Side-chain substitutions in a nanobody against phosphoenolpyruvate–glycerone phosphotransferase

Our target was phosphoenolpyruvate–glycerone phosphotransferase from Catellatospora, with this sequence: MVRLHGDTVTPHQRHPGRIGPARGRDPRAAGGRRDSILPRPGAPRPVYRSAGYHPHMSGTVGLVLVSHSPDLAAGLRDLLRQVAGDAVAVTVAGGDDDGGLGTSYELIRDAIAEAGSGEGVVVLPDLGSSVLTAKALLEQHPDPKVRLVDAPFVEGAVAAAVIASTGADLDTVVDAAEEAWHARKL

The starting nanobody, numbered sequentially rather than by an antibody scheme, was this: QVQLVESGGGLVQAGGSLRLSCAASGAASSIKIVTWFRQAPGKEREFVAAVELSGGYTTYLPSVKGRFTISRDNAKNTVYLQMSSLKPEDTAVYYCGGGEERFSISASELDYWGQGTQVTVSS

Backbone model:
Amino acid sequence: MVRLHGDTVTPHQRHPGRIGPARGRDPRAAGGRRDSILPRPGAPRPVYRSAGYHPHMSGTVGLVLVSHSPDLAAGLRDLLRQVAGDAVAVTVAGGDDDGGLGTSYELIRDAIAEAGSGEGVVVLPDLGSSVLTAKALLEQHPDPKVRLVDAPFVEGAVAAAVIASTGADLDTVVDAAEEAWHARKL
Amino acid sequence: QVQLVESGGGLVQAGGSLRLSCAASGAASSIKIVTWFRQAPGKEREFVAAVELSGGYTTYLPSVKGRFTISRDNAKNTVYLQMSSLKPEDTAVYYCGGGEERFSISASELDYWGQGTQVTVSS
């Protein structure tokens, strides 16, 4: 008997969430074969991530990070800003409509709209229901400028962001993300 | 060869509940995803919910999320759609479809279809 995820599973032990706006979980360590594009471990924490400021990043392919976890999506966005800068629009759709674990059709739709610049959007999901929900949205609202990619969540997002920051077109950014499957960590 | 059979439809009062079943027979192991659609009179088929069978991942049409729950029983090769808090707008013929590709959600991607079961929600 395989356990089903989502609304029918036994409730996991979930206490009232960590509601602090704290971003004290700075990524202080980088790993993997892609670490040559990351800040050095121990580098001063950059402050270029200004609260509340989100400039329109016209002229580059945008990225949407879709995750079951709001914290995972936000953490990956923070990593991408450190390695690719602010030139690439990176938006997140993390968690369900209530901020818990899950996926949200509406959050994905809104994140795609926010990331758009006319140069296209790459959608990177973390796990199966993120894939299903993103695909359901795109099947109901097809847009050739919005591409759901099959890539490792972290490595694909890093590759996509770095390549998008060079001004590459949508097909090139998609290819870069999907090539991450071939990058070994060992 | 795979056959899908829906059951559990009927007439129910608004606010009520129904559980639809989609039972697979034959080479059921070839199905990787089960998707429910519905079609109201004069409208196109509309995606309702899907379950990817290996990981158990689910997704829902926004208007039914929180009211409908898709689940599976692998021992019976059956997928259920538990419908709660039903509204007259949920009235439709409900179809289950099965896909051999893990993330085949659209009606054109699905390889197998049931005959449909009528759900009618009265005011």
């Amino acid at each position: 008997m395989v356990r089903l995820h989502g609304d029918t599973v036994t409730p996991h032990q979930r206490h009232p969430g960590r509601i602090g706006p704290a971003r004290g979980r700075d990524p202080r360590a980088a790993g993997g074969r892609r670490d040559s594009i990351l800040p050095r471990p121990g580098a001063p924490r950059p402050v270029y991530r200004s609260a509340g400021y989100h400039p329109h990043m016209s002229g580059t392919v945008g990225l949407v990070l879709v995750s079951h976890s709001p914290d995972l999506a936000a953490g990956l966005r923070d990593l991408l800003r450190q390695v690719a800068g602010d030139a690439v629009a990176v938006t997140v759709a993390g968690g369900d409509d209530d901020g818990g674990l899950g996926t949200s059709y509406e959050l994905i739709r809104d994140a795609i709209a926010e990331a758009g610049s006319g140069e296209g959007v790459v959608v990177l999901p973390d796990l199966g229901s993120s894939v299903l929900t993103a695909k359901a949205l795109l099947e109901q609202h097809p847009d050739p400028k919005v591409r759901l990619v099959d890539a490792p969540f972290v490595e694909g997002a890093v590759a996509a962001a770095v390549i998008a920051s060079t001004g590459a077109d949508l097909d090139t950014v998609v290819d870069a993300a999907e090539e991450a499957w071939h990058a070994r960590k060992l | 060869q795979v056959q899908l059979v829906e059951s559990g439809g009927g007439l129910v009062q608004a606010g009520g509940s129904l559980r639809l079943s989609c039972a697979a027979s034959g080479a059921a192991s070839s199905i990787k995803i089960v998707t429910w659609f519905r079609q109201a009179p004069g409208k196109e088929r509309e995606f309702v919910a899907a379950v990817e069978l290996s990981g158990g991942y689910t997704t829902y049409l926004p208007s039914v999320k929180g009211r409908f729950t898709i689940s599976r029983d692998n021992a019976k090769n059956t997928v259920y759609l538990q419908m709660s808090s039903l509204k007259p707008e949920d009235t439709a013929v409900y179809y289950c479809g099965g896909g051999e590709e893990r993330f085949s959600i659209s009606a054109s991607e699905l390889d197998y279809w049931g005959q449909g079961t009528q759900v009618t929600v009265s005011s």

Every structure and change in binding described here was predicted, and none was measured.

We began with Phe103Tyr in the binder's CDR3, where phenylalanine lay against target Gly128, Val131 and Leu132 and made a backbone hydrogen bond to Lys135. The prediction was that if this substitution was made, the nanobody would bind better. The pose shifted, and tyrosine kept those contacts while adding a hydrogen bond to the Gly128 backbone, presumably through its hydroxyl. This became the parent sequence, the one we built on.

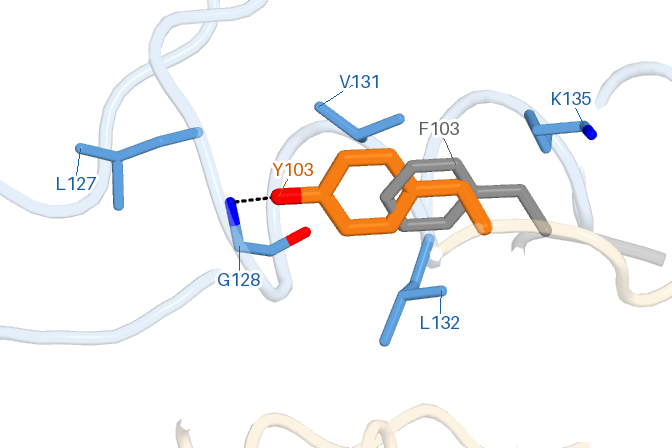
Phe103Tyr is shown with the old side chain gray, the new one orange, and target residues including Gly128, Val131 and Leu132 blue. Dashes in these pictures mark polar contacts in a single prediction; the description keeps to bonds found in a majority of the models.

Next came Thr59Phe in CDR2. Threonine touched target Leu132 and Thr133 and hydrogen-bonded to the latter. When the substitution was applied, binding was expected to weaken sharply. No reliable pose emerged, but phenylalanine lacks the hydroxyl and was probably too bulky so close to the target's helix.

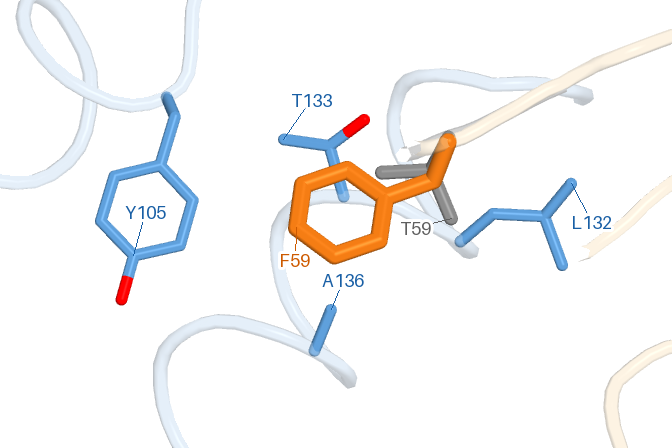
Thr59Phe is overlaid on the earlier pose near target Leu132, Thr133 and Ala136.

Nearby in CDR2, Tyr57Ile replaced a ring resting on target Leu127, Gly128 and Ser129. In its presence, predicted binding appeared diminished. Isoleucine lost Leu127, and the nanobody moved, gaining framework contacts with target Gln140 and Glu106 but losing the hydrogen bond from its Tyr103 to Gly128. The broad ring may have helped seat both binder loops.

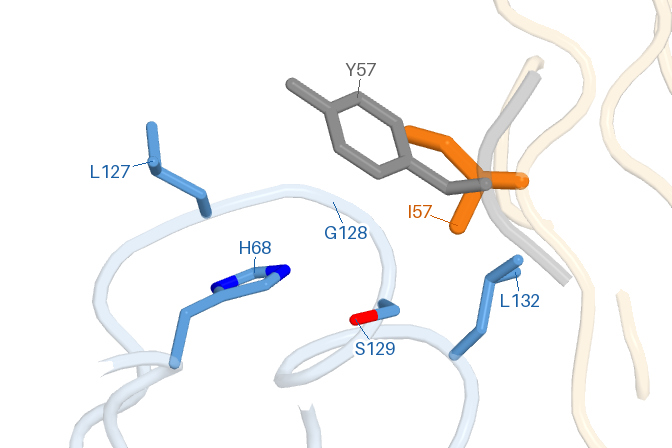
Tyr57Ile is shown beside target Leu127, Gly128 and Ser129.

Tyr103Leu exchanged the tyrosine that bonded to target Gly128 and covered Val131 and Leu132. Against the parent sequence, this design was computed to be far worse. It could not be placed with confidence, suggesting that a branched hydrophobic side chain was a poor stand-in for a flat ring.

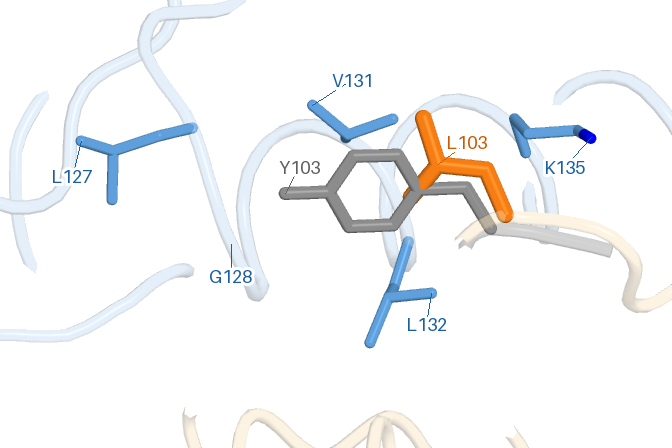
Tyr103Leu is overlaid on the earlier pose near target Gly128, Val131 and Leu132.

Thr59Gln put a longer polar residue where threonine met target Leu132 and Thr133. If this change was made, the prediction ran, the nanobody would bind much less well. The pose was uncertain. Glutamine can form hydrogen bonds too, so threonine's short reach probably mattered.

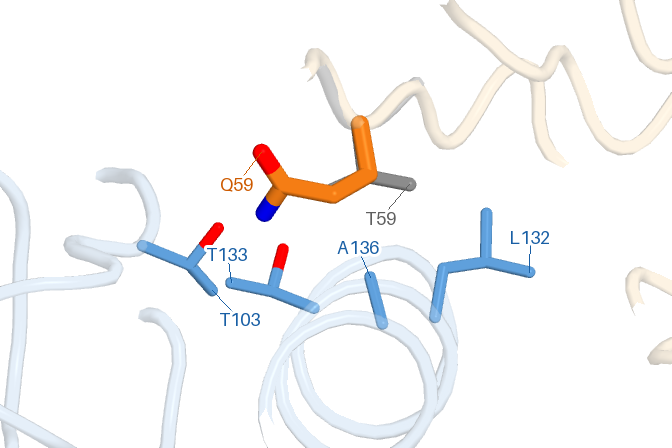
Thr59Gln is overlaid on the earlier pose near target Leu132 and Thr133.

In CDR3, Ile105Val trimmed a side chain lying against target Lys135 and Ala136. When it was applied, binding was expected to stay about the same. Valine reached both residues, so the extra carbon apparently added little. The parent sequence kept isoleucine.

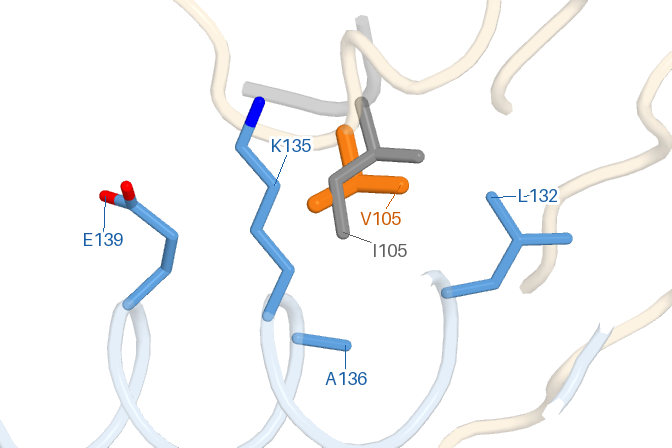
Ile105Val is shown beside target Leu132, Lys135 and Ala136.

Tyr103His offered a smaller ring in place of the tyrosine on target Gly128, Val131 and Leu132. With histidine present, modelled binding appeared essentially unaffected. In a shifted pose, it lost Gly128 but kept Val131, Leu132 and the backbone bond to Lys135. An aromatic ring thus seemed more important than the Gly128 bond, though the contacts did not explain what made up for that loss. Tyrosine stayed.

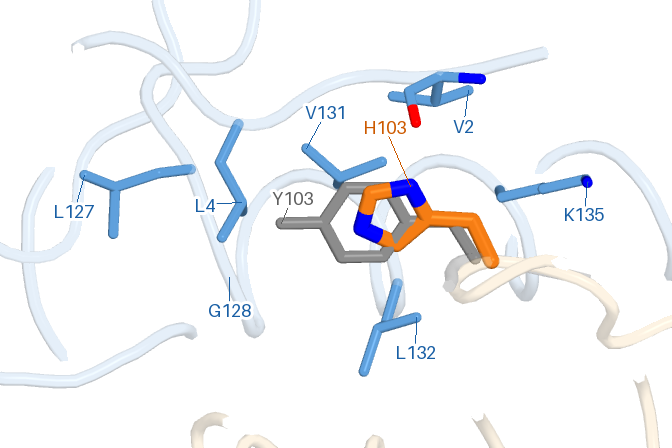
Tyr103His is shown beside target Gly128, Val131, Leu132 and Lys135.

Glu52Phe and Tyr57Trp came together in CDR2. The glutamate only grazed target Leu132, while the tyrosine spanned Leu127 to Ser129. Compared with the parent sequence, the pair was predicted to be much worse. There was no dependable pose to inspect. Crowding was plausible, but neither substitution could be blamed individually.

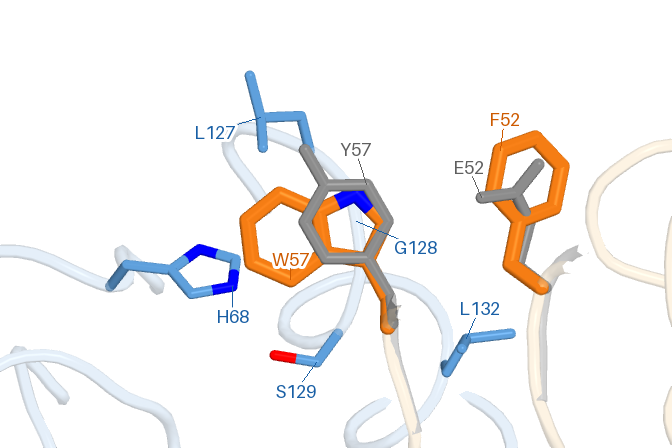
Glu52Phe and Tyr57Trp are overlaid on the earlier pose near target Leu127, Ser129 and Leu132.

Thr59His brought a polar ring to the site where threonine touched target Leu132 and bonded to Thr133. If it was introduced, the nanobody was predicted to bind far more weakly. Its placement was unresolved. Like phenylalanine and glutamine, histidine is larger than threonine, which pointed again to limited room.

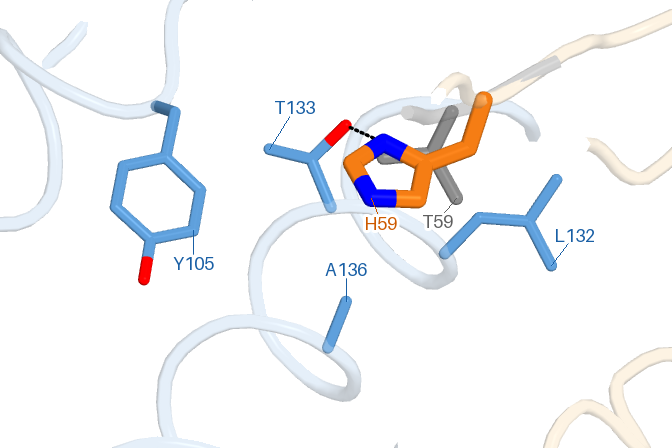
Thr59His is shown beside target Leu132, Thr133 and Ala136.

Ile105Tyr replaced the binder's aliphatic contact with target Lys135 and Ala136. When it was applied, the computed interaction weakened greatly. No trustworthy pose resulted. Perhaps the long ring and its polar tip could not be accommodated against the helix.

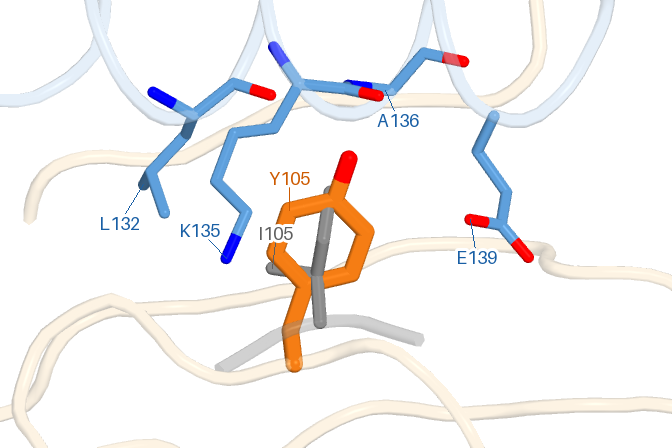
Ile105Tyr is overlaid on the earlier pose near target Lys135, Ala136 and Glu139.

Another design combined Arg102Ser with Ile105Phe. The arginine brushed target Leu132, and the isoleucine sat on Lys135 and Ala136. With both substitutions present, predicted binding appeared reduced. Serine still only brushed Leu132, while phenylalanine touched Leu132, Lys135 and Ala136 in a shifted pose. Fitting the ring may have carried a cost, but so might losing the arginine.

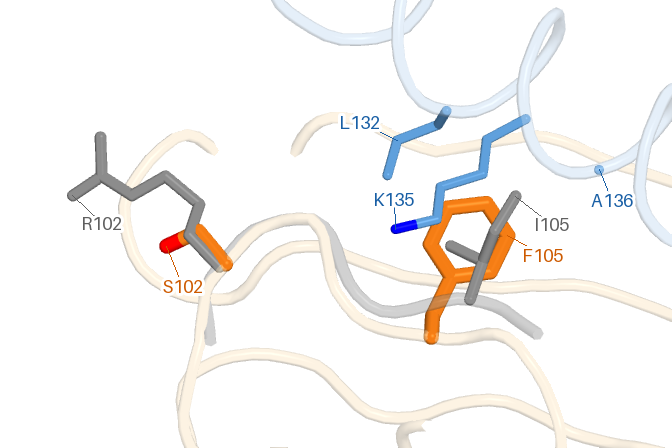
Arg102Ser and Ile105Phe are shown near target Leu132, Lys135 and Ala136, with the old binder overlaid.

Ser106Ile changed a CDR3 serine that scarcely reached target Glu139. Set against the parent sequence, it was computed to bind better. The pose adjusted, and isoleucine lay against target Lys135 and Glu139, one helical turn apart. Both have hydrocarbon stems beneath their charged tips, which likely suited a nonpolar neighbour. Ile106 joined Tyr103 in the parent sequence.

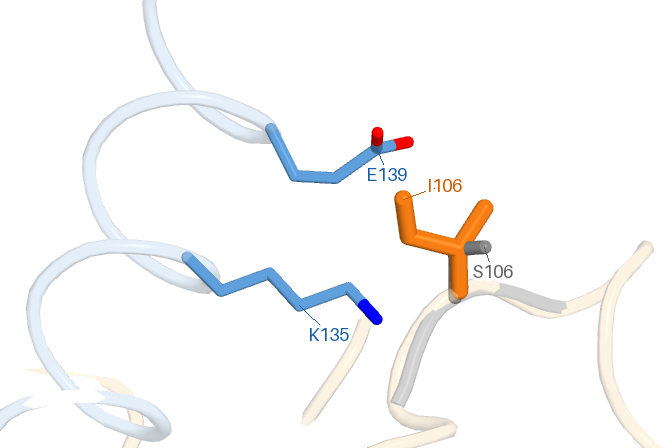
Ser106Ile is shown near target Lys135 and Glu139, with the old binder overlaid.

On that background, Tyr103Phe removed the hydroxyl from the ring bonded to target Gly128. If this reversal was made, the nanobody was expected to bind far worse. Phenylalanine kept the packing and the backbone bond to target Lys135, but the Gly128 bond vanished and the pose moved. The hydroxyl seemed valuable on this ring, although the smaller, polar histidine had managed without that bond earlier.

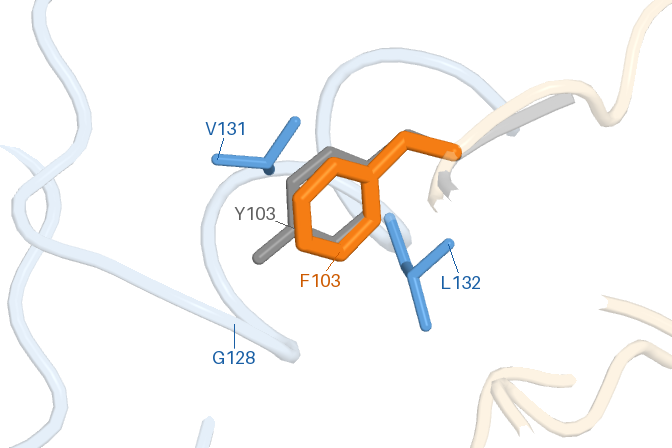
Tyr103Phe is shown near target Gly128, Val131 and Leu132, with the old binder overlaid.

Tyr103Arg put a positive charge where tyrosine covered target Gly128, Val131 and Leu132. When it was applied, predicted binding fell steeply. The complex had no convincing arrangement. A flexible, charged chain probably matched this largely nonpolar patch poorly.

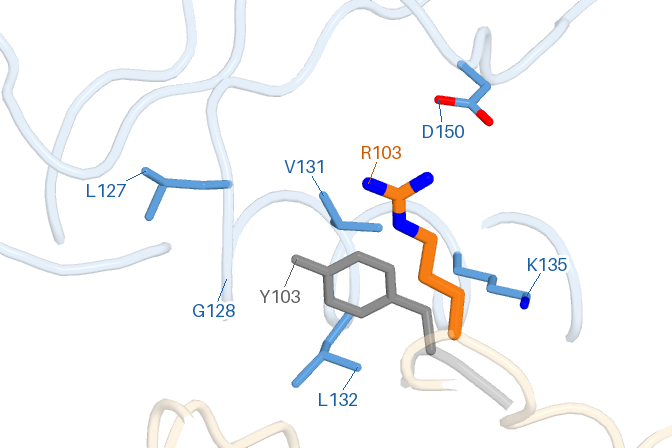
Tyr103Arg is overlaid on the earlier pose near target Gly128, Val131 and Leu132.

Next door, Ser104Ile enlarged a serine in only glancing contact with target Lys135. In its presence, modelled binding appeared greatly diminished. With no secure pose, contacts offered no explanation, though a branched side chain might have disturbed the shape of CDR3.

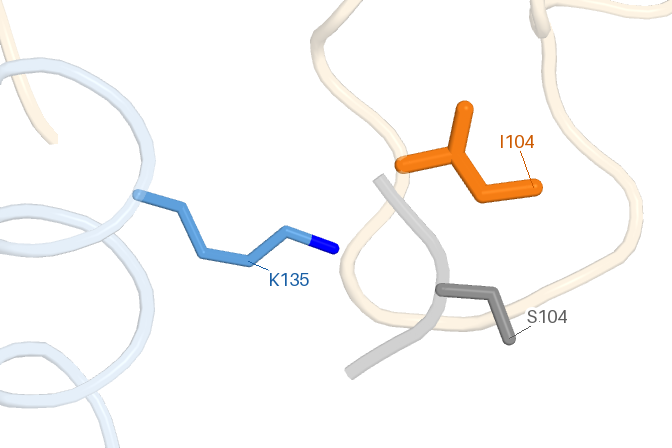
Ser104Ile is shown beside target Lys135.

Thr58Asn in CDR2 arrived with Leu110Ile in CDR3. The threonine lightly touched target Ser129, Leu132 and Thr133, and the leucine had no consistent target contact. Relative to the parent sequence, the design was predicted to be better. Asn58 made a backbone hydrogen bond to target Ser129, while Ile110 still had no steady partner. The new bond may have helped, but the substitutions were never separated, and both were carried forward.

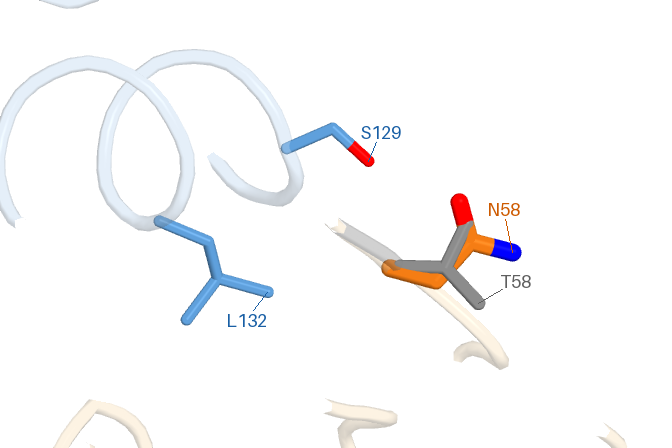
Thr58Asn is shown near target Ser129 and Leu132, with the old binder overlaid.

Tyr57Leu replaced a ring that now touched target His68, Leu127, Gly128 and Ser129. If it was made, binding was predicted to be far weaker. Leucine retained only Gly128. In the shifted pose, binder Leu61 reached target Gln140, but binder Asn58 lost its bond to Ser129. As with isoleucine here, losing the ring appeared to unsettle another contact.

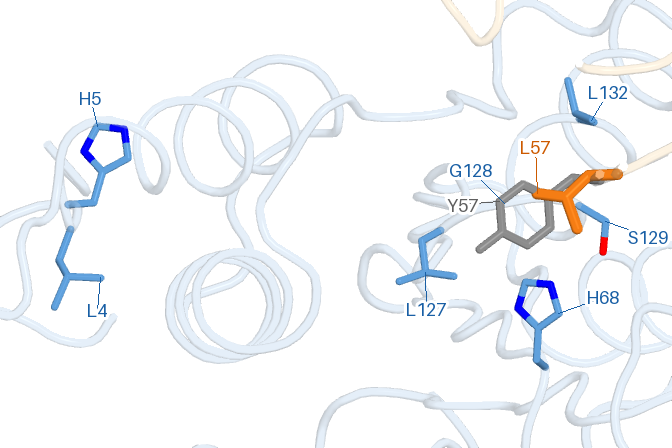
Tyr57Leu is shown beside target His68, Leu127, Gly128 and Ser129.

The best design overall carried Thr58Asn, Phe103Tyr, Ser106Ile and Leu110Ile. It was predicted to bind far better than the starting nanobody, with moderate confidence in the modelled interface.

Its sequence was this: QVQLVESGGGLVQAGGSLRLSCAASGAASSIKIVTWFRQAPGKEREFVAAVELSGGYNTYLPSVKGRFTISRDNAKNTVYLQMSSLKPEDTAVYYCGGGEERYSIIASEIDYWGQGTQVTVSS

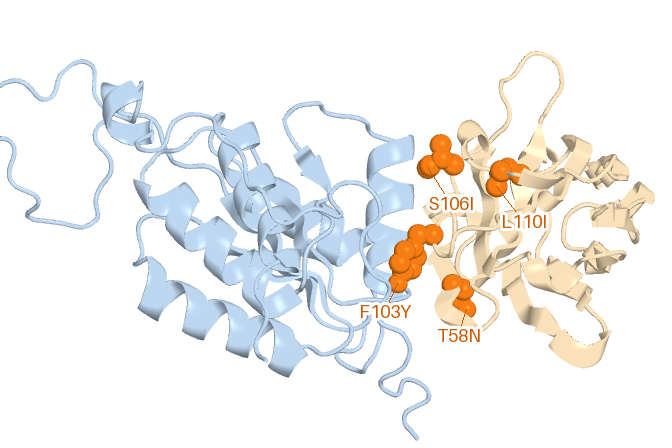
The final complex is shown with the target pale blue, the binder pale orange, and side chains that differ from the start as orange spheres.

So what did this target want? The predictions favored a binder covering the target's helix from Ser129 to Glu139 and the loop just before it. At the loop end, they favored tyrosines at binder positions 57 and 103, with histidine a comparable option at 103 in the one background tried. Along the helix, they favored a small, hydrogen-bonding threonine at 59, isoleucine or valine at 105, and isoleucine at 106. Asn58 and Ile110 were favored as a pair. Binder Phe47 and Pro62 added packing, and binder Lys65 and Glu109 formed salt bridges with target Asp97 and Lys135 respectively, though none of these was varied.

The predictions argued against larger residues at binder position 59, isoleucine or leucine at 57, leucine, arginine or phenylalanine at 103, isoleucine at 104 and tyrosine at 105. They also disfavored Glu52Phe with Tyr57Trp, and Arg102Ser with Ile105Phe. Added hydrophobic bulk seemed to help only where there was room for it and a surface to rest on.